# Fitting a nanobody to a DUF1508 protein

The surface this nanobody covers is a run of strands and a neighboring helix on a DUF1508 domain-containing protein from Comamonadaceae. Leucines and methionines make a greasy patch, with charged side chains around its rim.

Target sequence: MSSFEYTRSGGRRLTYQIRVDGRGCFSVLLDGKHLMSGRDRLAAGGRTAGPNKRKVAGAVNQAQREIESLAQMDEA

Starting nanobody: QVQLQESGGGLVQAGGSLRLSCAASGNTISNYAVGWYRQAPGKEREFVAGIVGSSTYYADSVKGRFTISRDNAKNTVYLQMNSLKPEDTAVYYCAAYDFSARKWYWGQGTQVTVSS

In silico complex, binder last:
């Protein structure tokens, strides 16, 4: 399991903690509490069924996309 | 200063359904991230479902059986729980995050017990 911080590119520019595992599942935390979870949508129905490194990278990318999609919240 | 109150818990047979409600007072939560969490005895509290803007998120263990929704007119978030299993037995908590205040607000929890 990998964990790192990600600062949103716009809006309030809050910093989120992203956790990913080798199966391509992600969790997003804000101020220590779970906000989102999921899997890379491309991995679930796409062409990313390869080594664990690709599943991890896909999960990271999906988590970042979910954070950036908060345009209609007070975050944006 | 948001207060959250869960309701709708209770005892239900396996395969049954319950609808939990999380009613907010003190401020409007339509722009908050809202989630449901559960804690079974002797276990850590775990994420169940979340609603953030127009997007919904589910733990793998409940996906396809539980649905989170929001009624902004009632300032309330719901968790519809279908096809309940004994493993779903827990205290269920509602929580909401105010992005501008950078603060989580928590309810007191409601007990859900699923008997076989």
């Amino acid at each position: 399991m990998s964990s790192f911080e990600y600062t949103r590119s716009g809006g309030r520019r809050l910093t989120y903690q992203i956790r990913v595992d080798g199966r391509g599942c992600f969790s997003v935390l804000l101020d220590g509490k779970h906000l989102m979870s999921g899997r890379d949508r491309l991995a679930a129905g796409g062409r990313t069924a390869g080594p664990n490194k690709r599943k991890v990278a896909g999960a990271v990318n999906q988590a970042q996309r979910e954070i950036e999609s908060l345009a209609q919240m007070d975050e944006a | 200063q948001v207060q959250l109150q869960e309701s709708g818990g209770g005892l239900v047979q396996a395969g049954g359904s319950l609808r939990l409600s999380c009613a907010a007072s003190g401020n409007t939560i339509s722009n908050y991230a809202v989630g449901w969490y559960r804690q079974a005895p002797g276990k850590e509290r775990e994420f169940v479902a979340g609603i953030v803007g127009s997007s919904t998120y589910y733990a793998d263990s409940v996906k396809g059986r539980f649905t989170i929704s929001r009624d902004n007119a009632k300032n309330t978030v719901y968790l519809q729980m279908n096809s309940l299993k004994p493993e779903d037995t827990a205290v269920y908590y509602c929580a909401a995050y105010d992005f501008s205040a950078r603060k989580w607000y928590w309810g007191q929890g409601t007990q859900v017990t699923v008997s076989s």

Residues are numbered sequentially along each chain, not by an antibody scheme. The structures and binding effects here are all model predictions, and experiments might show otherwise. Each mutant is compared with the parent sequence, the best design up to that point, and every substitution is in the binder.

## The strand edge and the helix beside it

Trp104Met is predicted to be deleterious. In CDR3, Trp104 hydrogen bonds to the backbone of the target's Leu30 and lies against Lys33 and Leu35. Methionine cannot donate that bond, which may matter in this setting, and the mutant has no reliably modelled position on the target.

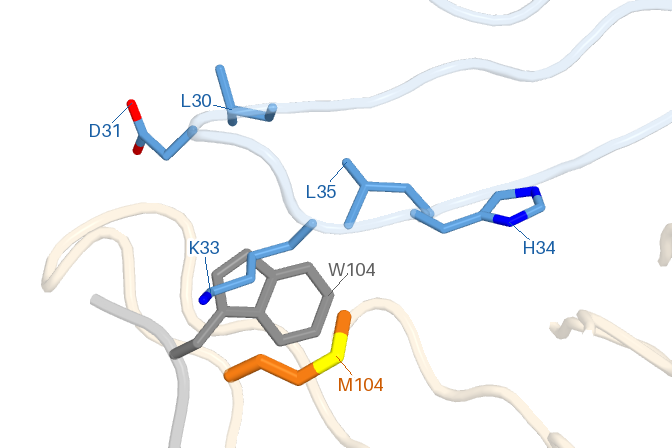
Trp104Met near target Leu30, Lys33 and Leu35, with the old side chain gray, the new one orange and target residues blue. Each close-up shows one of several predicted models, with close polar atoms joined by dashes; some don't hold up in repeat predictions, and the text doesn't count them.

Tyr32Arg + Ser55Thr + Tyr58Ser + Ala59Pro comes out neutral in the prediction. In CDR1, position 32 goes from brushing the target's Met73 to forming a salt bridge with Asp74, whose backbone also bonds to binder Asn31. In CDR2, Ser58 gains a backbone hydrogen bond to target Ser37, while positions 55 and 59 stay peripheral. The added bonds bring no net gain, so the parent sequence stays.

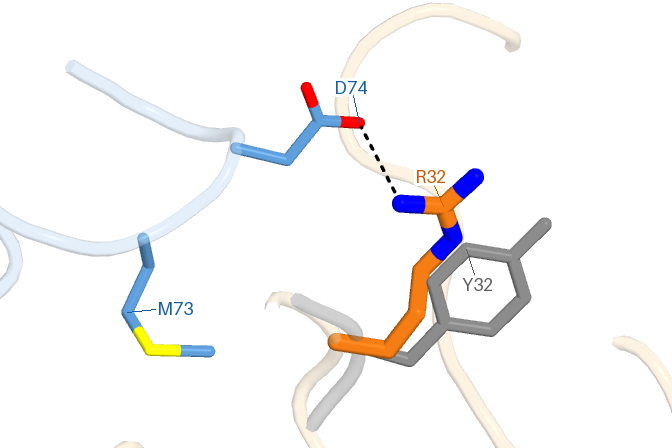
Tyr32Arg beside target Met73 and Asp74.

Gly53Leu + Ser55Gly + Tyr57Leu + Ser100Asn is computed to be strongly unfavorable, with no dependable bound structure. Of the replaced residues, only Tyr57 in CDR2 makes substantial contact, resting on the target's Met36 and Glu66 and hydrogen bonding to the latter. Its loss is a plausible cause, though the substitutions cannot be separated.

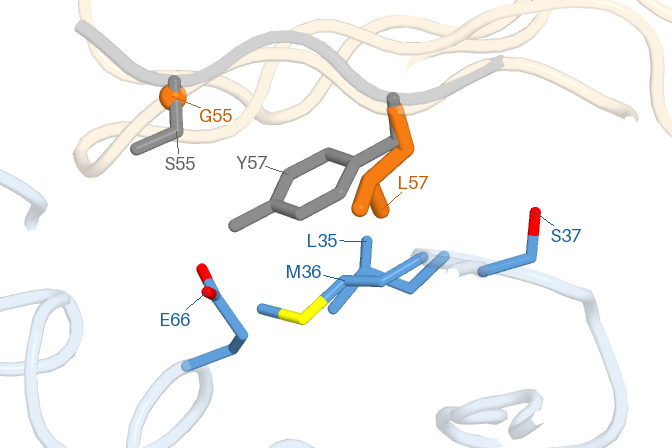
Tyr57Leu and Ser55Gly, overlaid on the parent's pose near target Met36 and Glu66.

## The aromatic contacts of CDR2 and CDR3

For Phe99Leu, the predicted effect is deleterious. This CDR3 ring reaches the target's Leu30, Leu70, Met73, Asp74 and Glu75, linking strand to helix. Leucine is also hydrophobic but probably too small to span them, and the model cannot place the mutant with confidence.

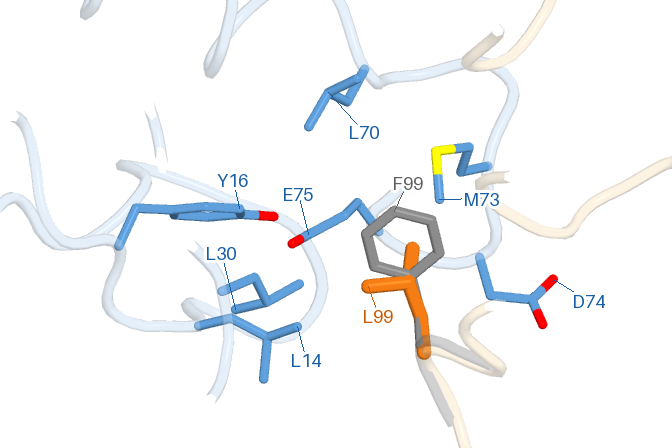
Phe99Leu among target Leu30, Leu70, Met73, Asp74 and Glu75.

Tyr57Arg is predicted to be strongly deleterious. Arginine could in principle pair with the target's Glu66, yet no convincing complex emerges. Tyrosine likely suits the site because it offers both a flat ring for Met36 and a hydroxyl for the acid.

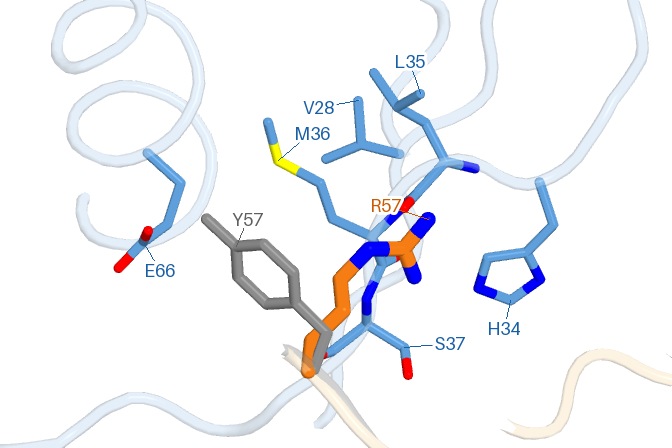
Tyr57Arg, overlaid on the parent's pose near target Met36 and Glu66.

The computed result for Tyr97Pro is also highly unfavorable, and the binding geometry becomes uncertain. Tyr97, at the base of CDR3, covers the target's Leu30 and hydrogen bonds to Asp31. Proline removes ring and hydroxyl together, and may distort the loop's backbone.

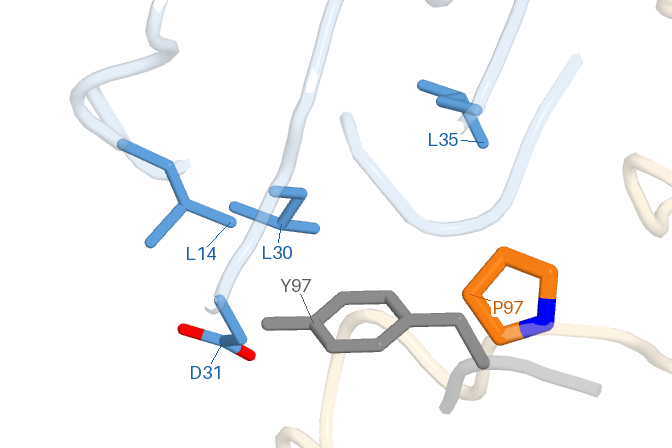
Tyr97Pro next to target Leu30 and Asp31.

Gly53Asn + Tyr97Phe + Asp98Leu + Ser100Glu is computed to be unfavorable. It removes a possible repulsion between binder Asp98 and target Asp74, but also the hydroxyl that bonds to target Asp31. Positions 53 and 100 had only grazed the surface. With no trustworthy complex to inspect, the cause stays open.

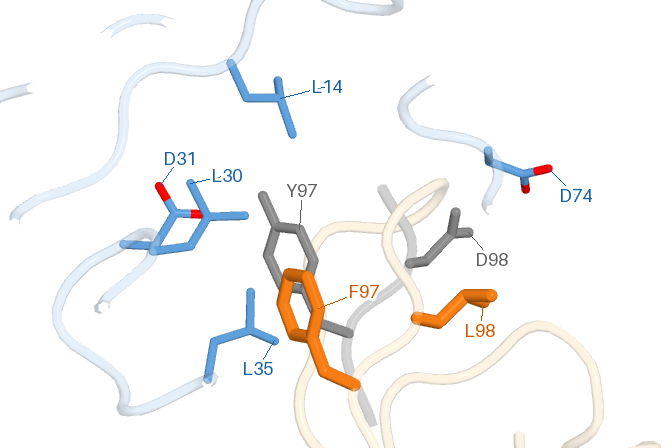
Tyr97Phe and Asp98Leu near target Leu30, Asp31 and Asp74.

## Between CDR2 and the helix

Val52Leu + Tyr58Phe + Tyr97Leu + Arg102Asn is predicted to be deleterious, and its placement is unresolved. In the parent sequence, Val52 nestles among the target's Leu35, Leu70 and Met73, Tyr58 skims Ser37, and Arg102 leans on Leu14. Reshaping these contacts while losing the ring at 97 may disturb too much packing.

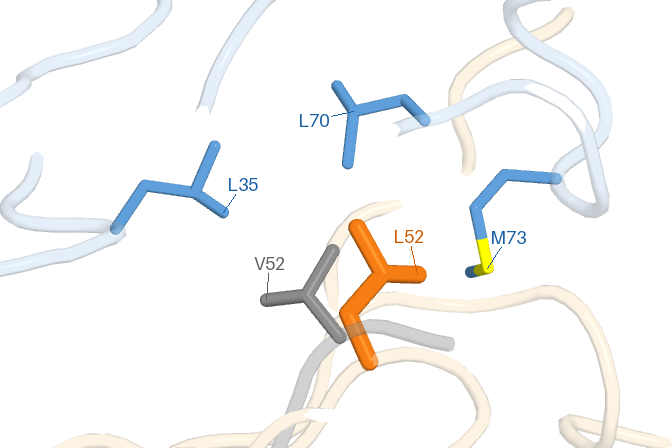
Val52Leu, overlaid on the parent's pose among target Leu35, Leu70 and Met73.

Asn31Met + Tyr32Arg + Val52His + Tyr97Pro carries a strongly unfavorable prediction and yields no credible complex. The CDR1 positions had little contact to lose, while histidine brings polarity to the greasy site at 52. Pro97 is already very costly alone and could account for the result.

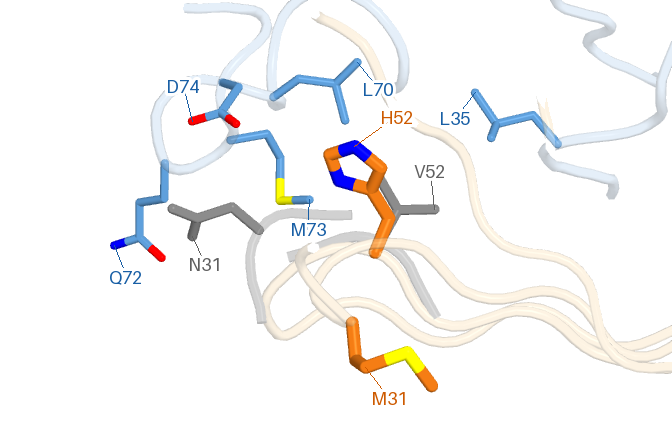
Val52His and Asn31Met, overlaid on the parent's pose near target Leu35, Leu70, Met73 and Asp74.

Val52Ile + Ser55Arg + Tyr97Phe + Ser100Trp is predicted to be beneficial and becomes the parent sequence. Where Ser55 hardly reached the target's Glu66, Arg55 forms a salt bridge with it and hydrogen bonds to Ser69. Ile52 keeps Leu70 and Met73 but leaves Leu35. Trp100 settles against target Arg12 and makes a backbone hydrogen bond there.

Phe97 lies on the target's Leu14 and Leu30, giving up the bond to Asp31, which binder Trp104 now supplies. Binder Asp98 also moves clear of Asp74. No single substitution can take the credit, but the hydroxyl at 97 is evidently dispensable here.

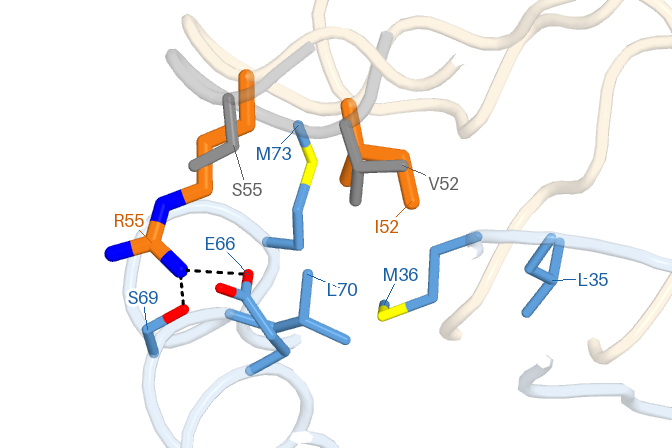
Val52Ile and Ser55Arg facing target Glu66, Ser69, Leu70 and Met73.

From this new parent sequence, Arg55Phe is computed to be unfavorable. The ring rests on the target's Ser69 and Gln72, but the salt bridge and hydrogen bond are gone, as is binder Trp104's bond to Asp31. Extra packing by binder Phe47 and Tyr57 apparently does not compensate.

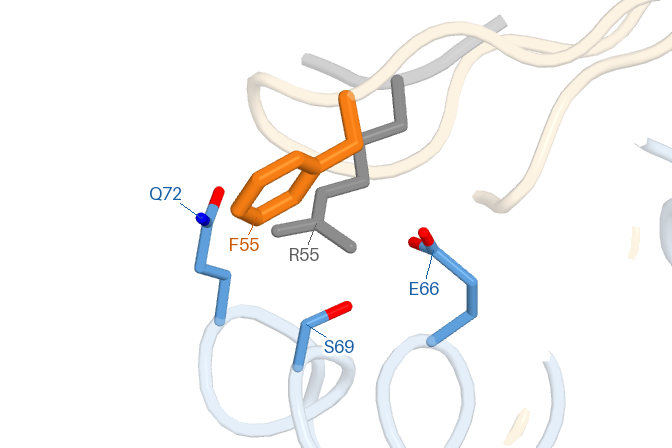
Arg55Phe beside target Glu66, Ser69 and Gln72.

Tyr32Arg + Ile52Arg + Ser54Glu + Phe97Leu is strongly deleterious by prediction, leaving no well-defined complex. Positions 32 and 54 were marginal contacts. Likelier culprits are the charge at 52, against the target's Leu70 and Met73, and the loss of the ring over Leu14 and Leu30.

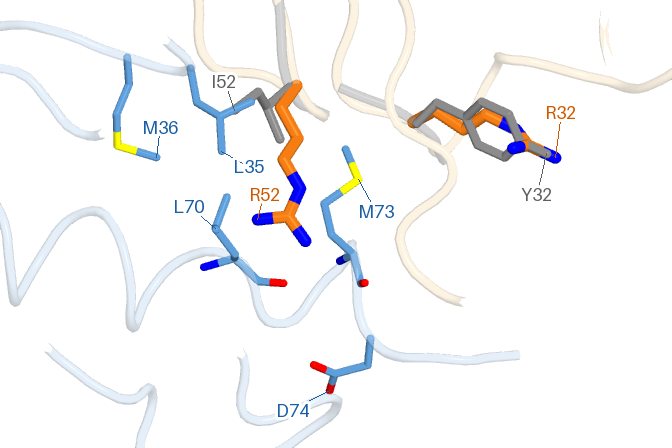
Ile52Arg and Tyr32Arg, overlaid on the parent's pose near target Leu70, Met73 and Asp74.

Gly53Trp + Arg55Lys + Tyr57Val + Tyr58His is computed to be very unfavorable, and the model finds no secure placement. Lysine keeps the charge facing the target's Glu66, but valine cannot replace tyrosine's hydrogen bond to it. Tryptophan might also crowd Met73, while position 58 had bonded to Ser37 through backbone. Their separate effects are unknown.

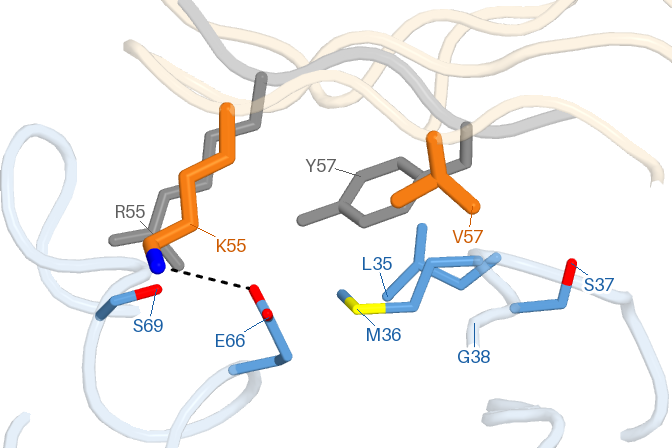
Tyr57Val and Arg55Lys near target Met36, Ser37, Glu66 and Ser69.

Tyr57Lys alone is predicted to be strongly deleterious, again without a reliable structure. Tyrosine here lies across the target's Met36 and Ser37 and bonds to Glu66. As with arginine, a flexible positive side chain seems a poor stand-in for that ring.

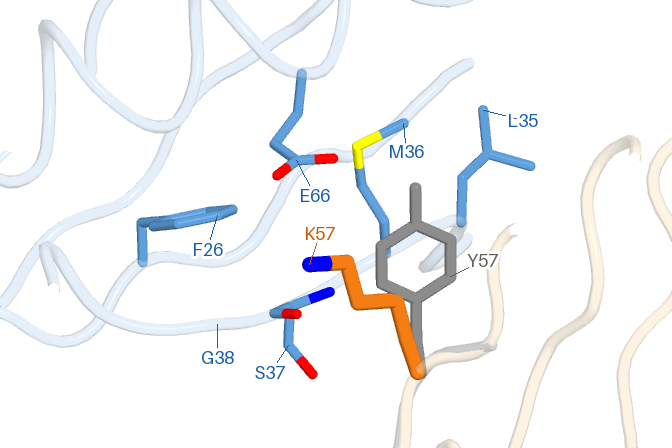
Tyr57Lys, overlaid on the parent's pose near target Met36, Ser37 and Glu66.

## Around the target's Lys33 and Glu66

Trp104Met, made in the current parent sequence, is predicted to be strongly beneficial and is carried forward. Tryptophan had bonded to the target's Asp31 and touched Lys33 and Leu35; methionine keeps only Lys33. Binder Phe97 lets go of Leu14 and Trp106 of Lys33, but framework Phe47 gains packing along target Leu35, Met36 and Ser37.

The smaller side chain may let the nanobody settle differently on the strand. The same substitution was unfavorable in the starting design, so its predicted value depends on the surrounding sequence.

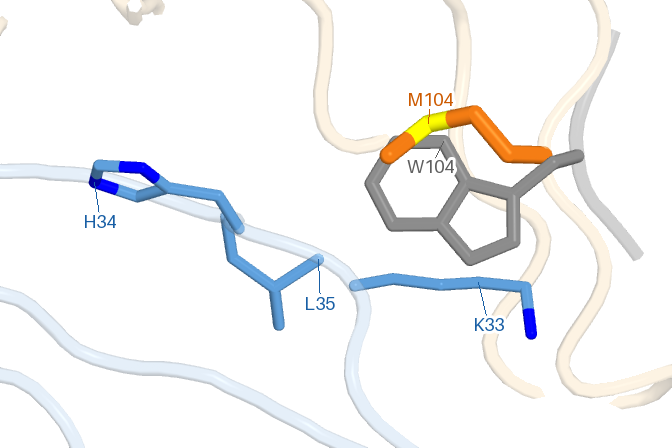
Trp104Met near target Lys33, His34 and Leu35, with the old binder overlaid on the new pose.

Arg55Tyr is computed to be strongly unfavorable, and no clear binding mode remains. Arginine pairs with the target's Glu66 and both touches and hydrogen bonds to Ser69. Together with the phenylalanine mutant, this suggests that a neutral ring cannot replace the charge.

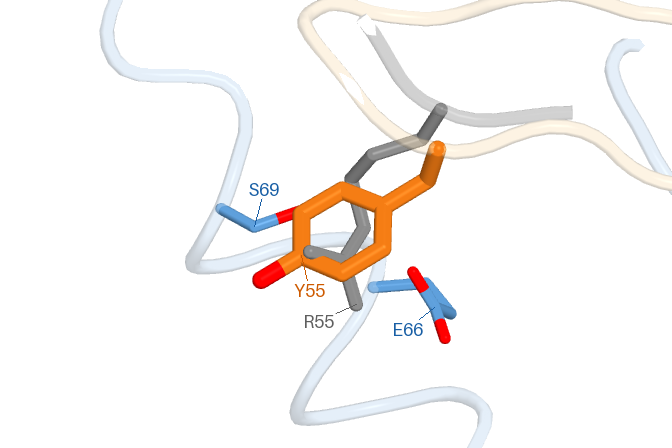
Arg55Tyr facing target Glu66 and Ser69.

Met104Phe is predicted to be neutral, so methionine stays. Either side chain lies against the target's Lys33, and the only loss is binder Ile52's contact with Met36. The position seems to accept either hydrophobic residue.

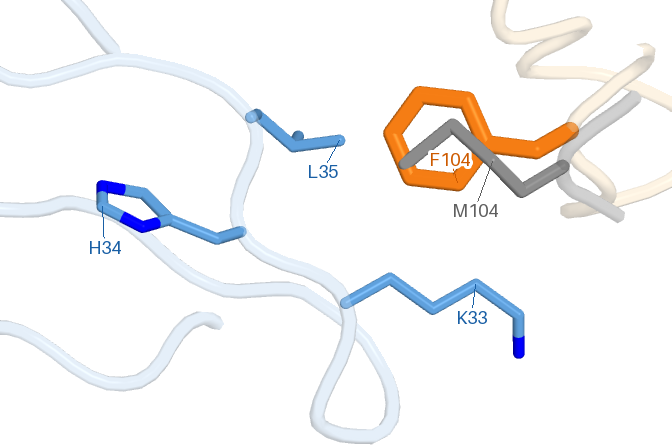
Met104Phe beside target Lys33, His34 and Leu35.

## What this target wants

The best design overall carries Val52Ile + Ser55Arg + Tyr97Phe + Ser100Trp + Trp104Met. It is predicted to be far more favorable than the start, with a confidently modelled interface.

Final nanobody: QVQLQESGGGLVQAGGSLRLSCAASGNTISNYAVGWYRQAPGKEREFVAGIIGSRTYYADSVKGRFTISRDNAKNTVYLQMNSLKPEDTAVYYCAAFDFWARKMYWGQGTQVTVSS

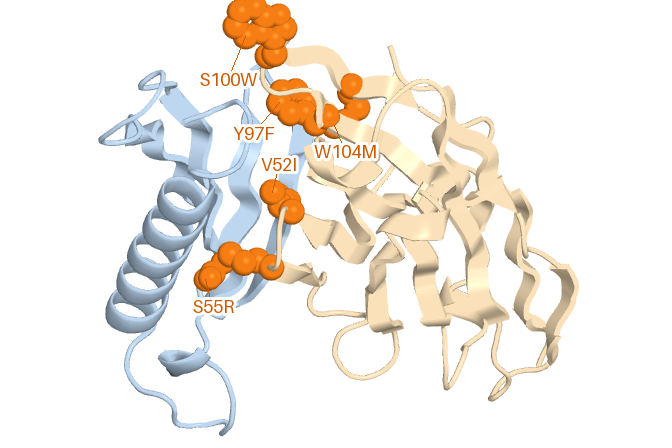
The final complex, with the target pale blue, the binder pale orange and side chains that differ from the start as orange spheres.

The predictions favor a hydrophobic center. Binder Phe99 spans the target's Leu30, Leu35, Leu70 and Met73, with Phe97 covering the strand side and Ile52 the helix side. Framework Phe47 lies along target His34 to Ser37, and binder Tyr37 and Tyr58 hydrogen bond to that strand's backbone.

At the rim, they favor Tyr57 and Arg55 together on the target's Glu66. Binder Asp60 also pairs with target Arg23 and Arg39, and binder Arg102 with Asp31, though neither is tested alone. Once the other substitutions are in place, position 104 does better with methionine or phenylalanine than with tryptophan.

The predictions argue against shrinking Phe99, proline at 97, a positive charge at 57 and an aromatic ring in place of Arg55. Polar or charged residues at 52 also look risky, although that evidence comes only from combined substitutions.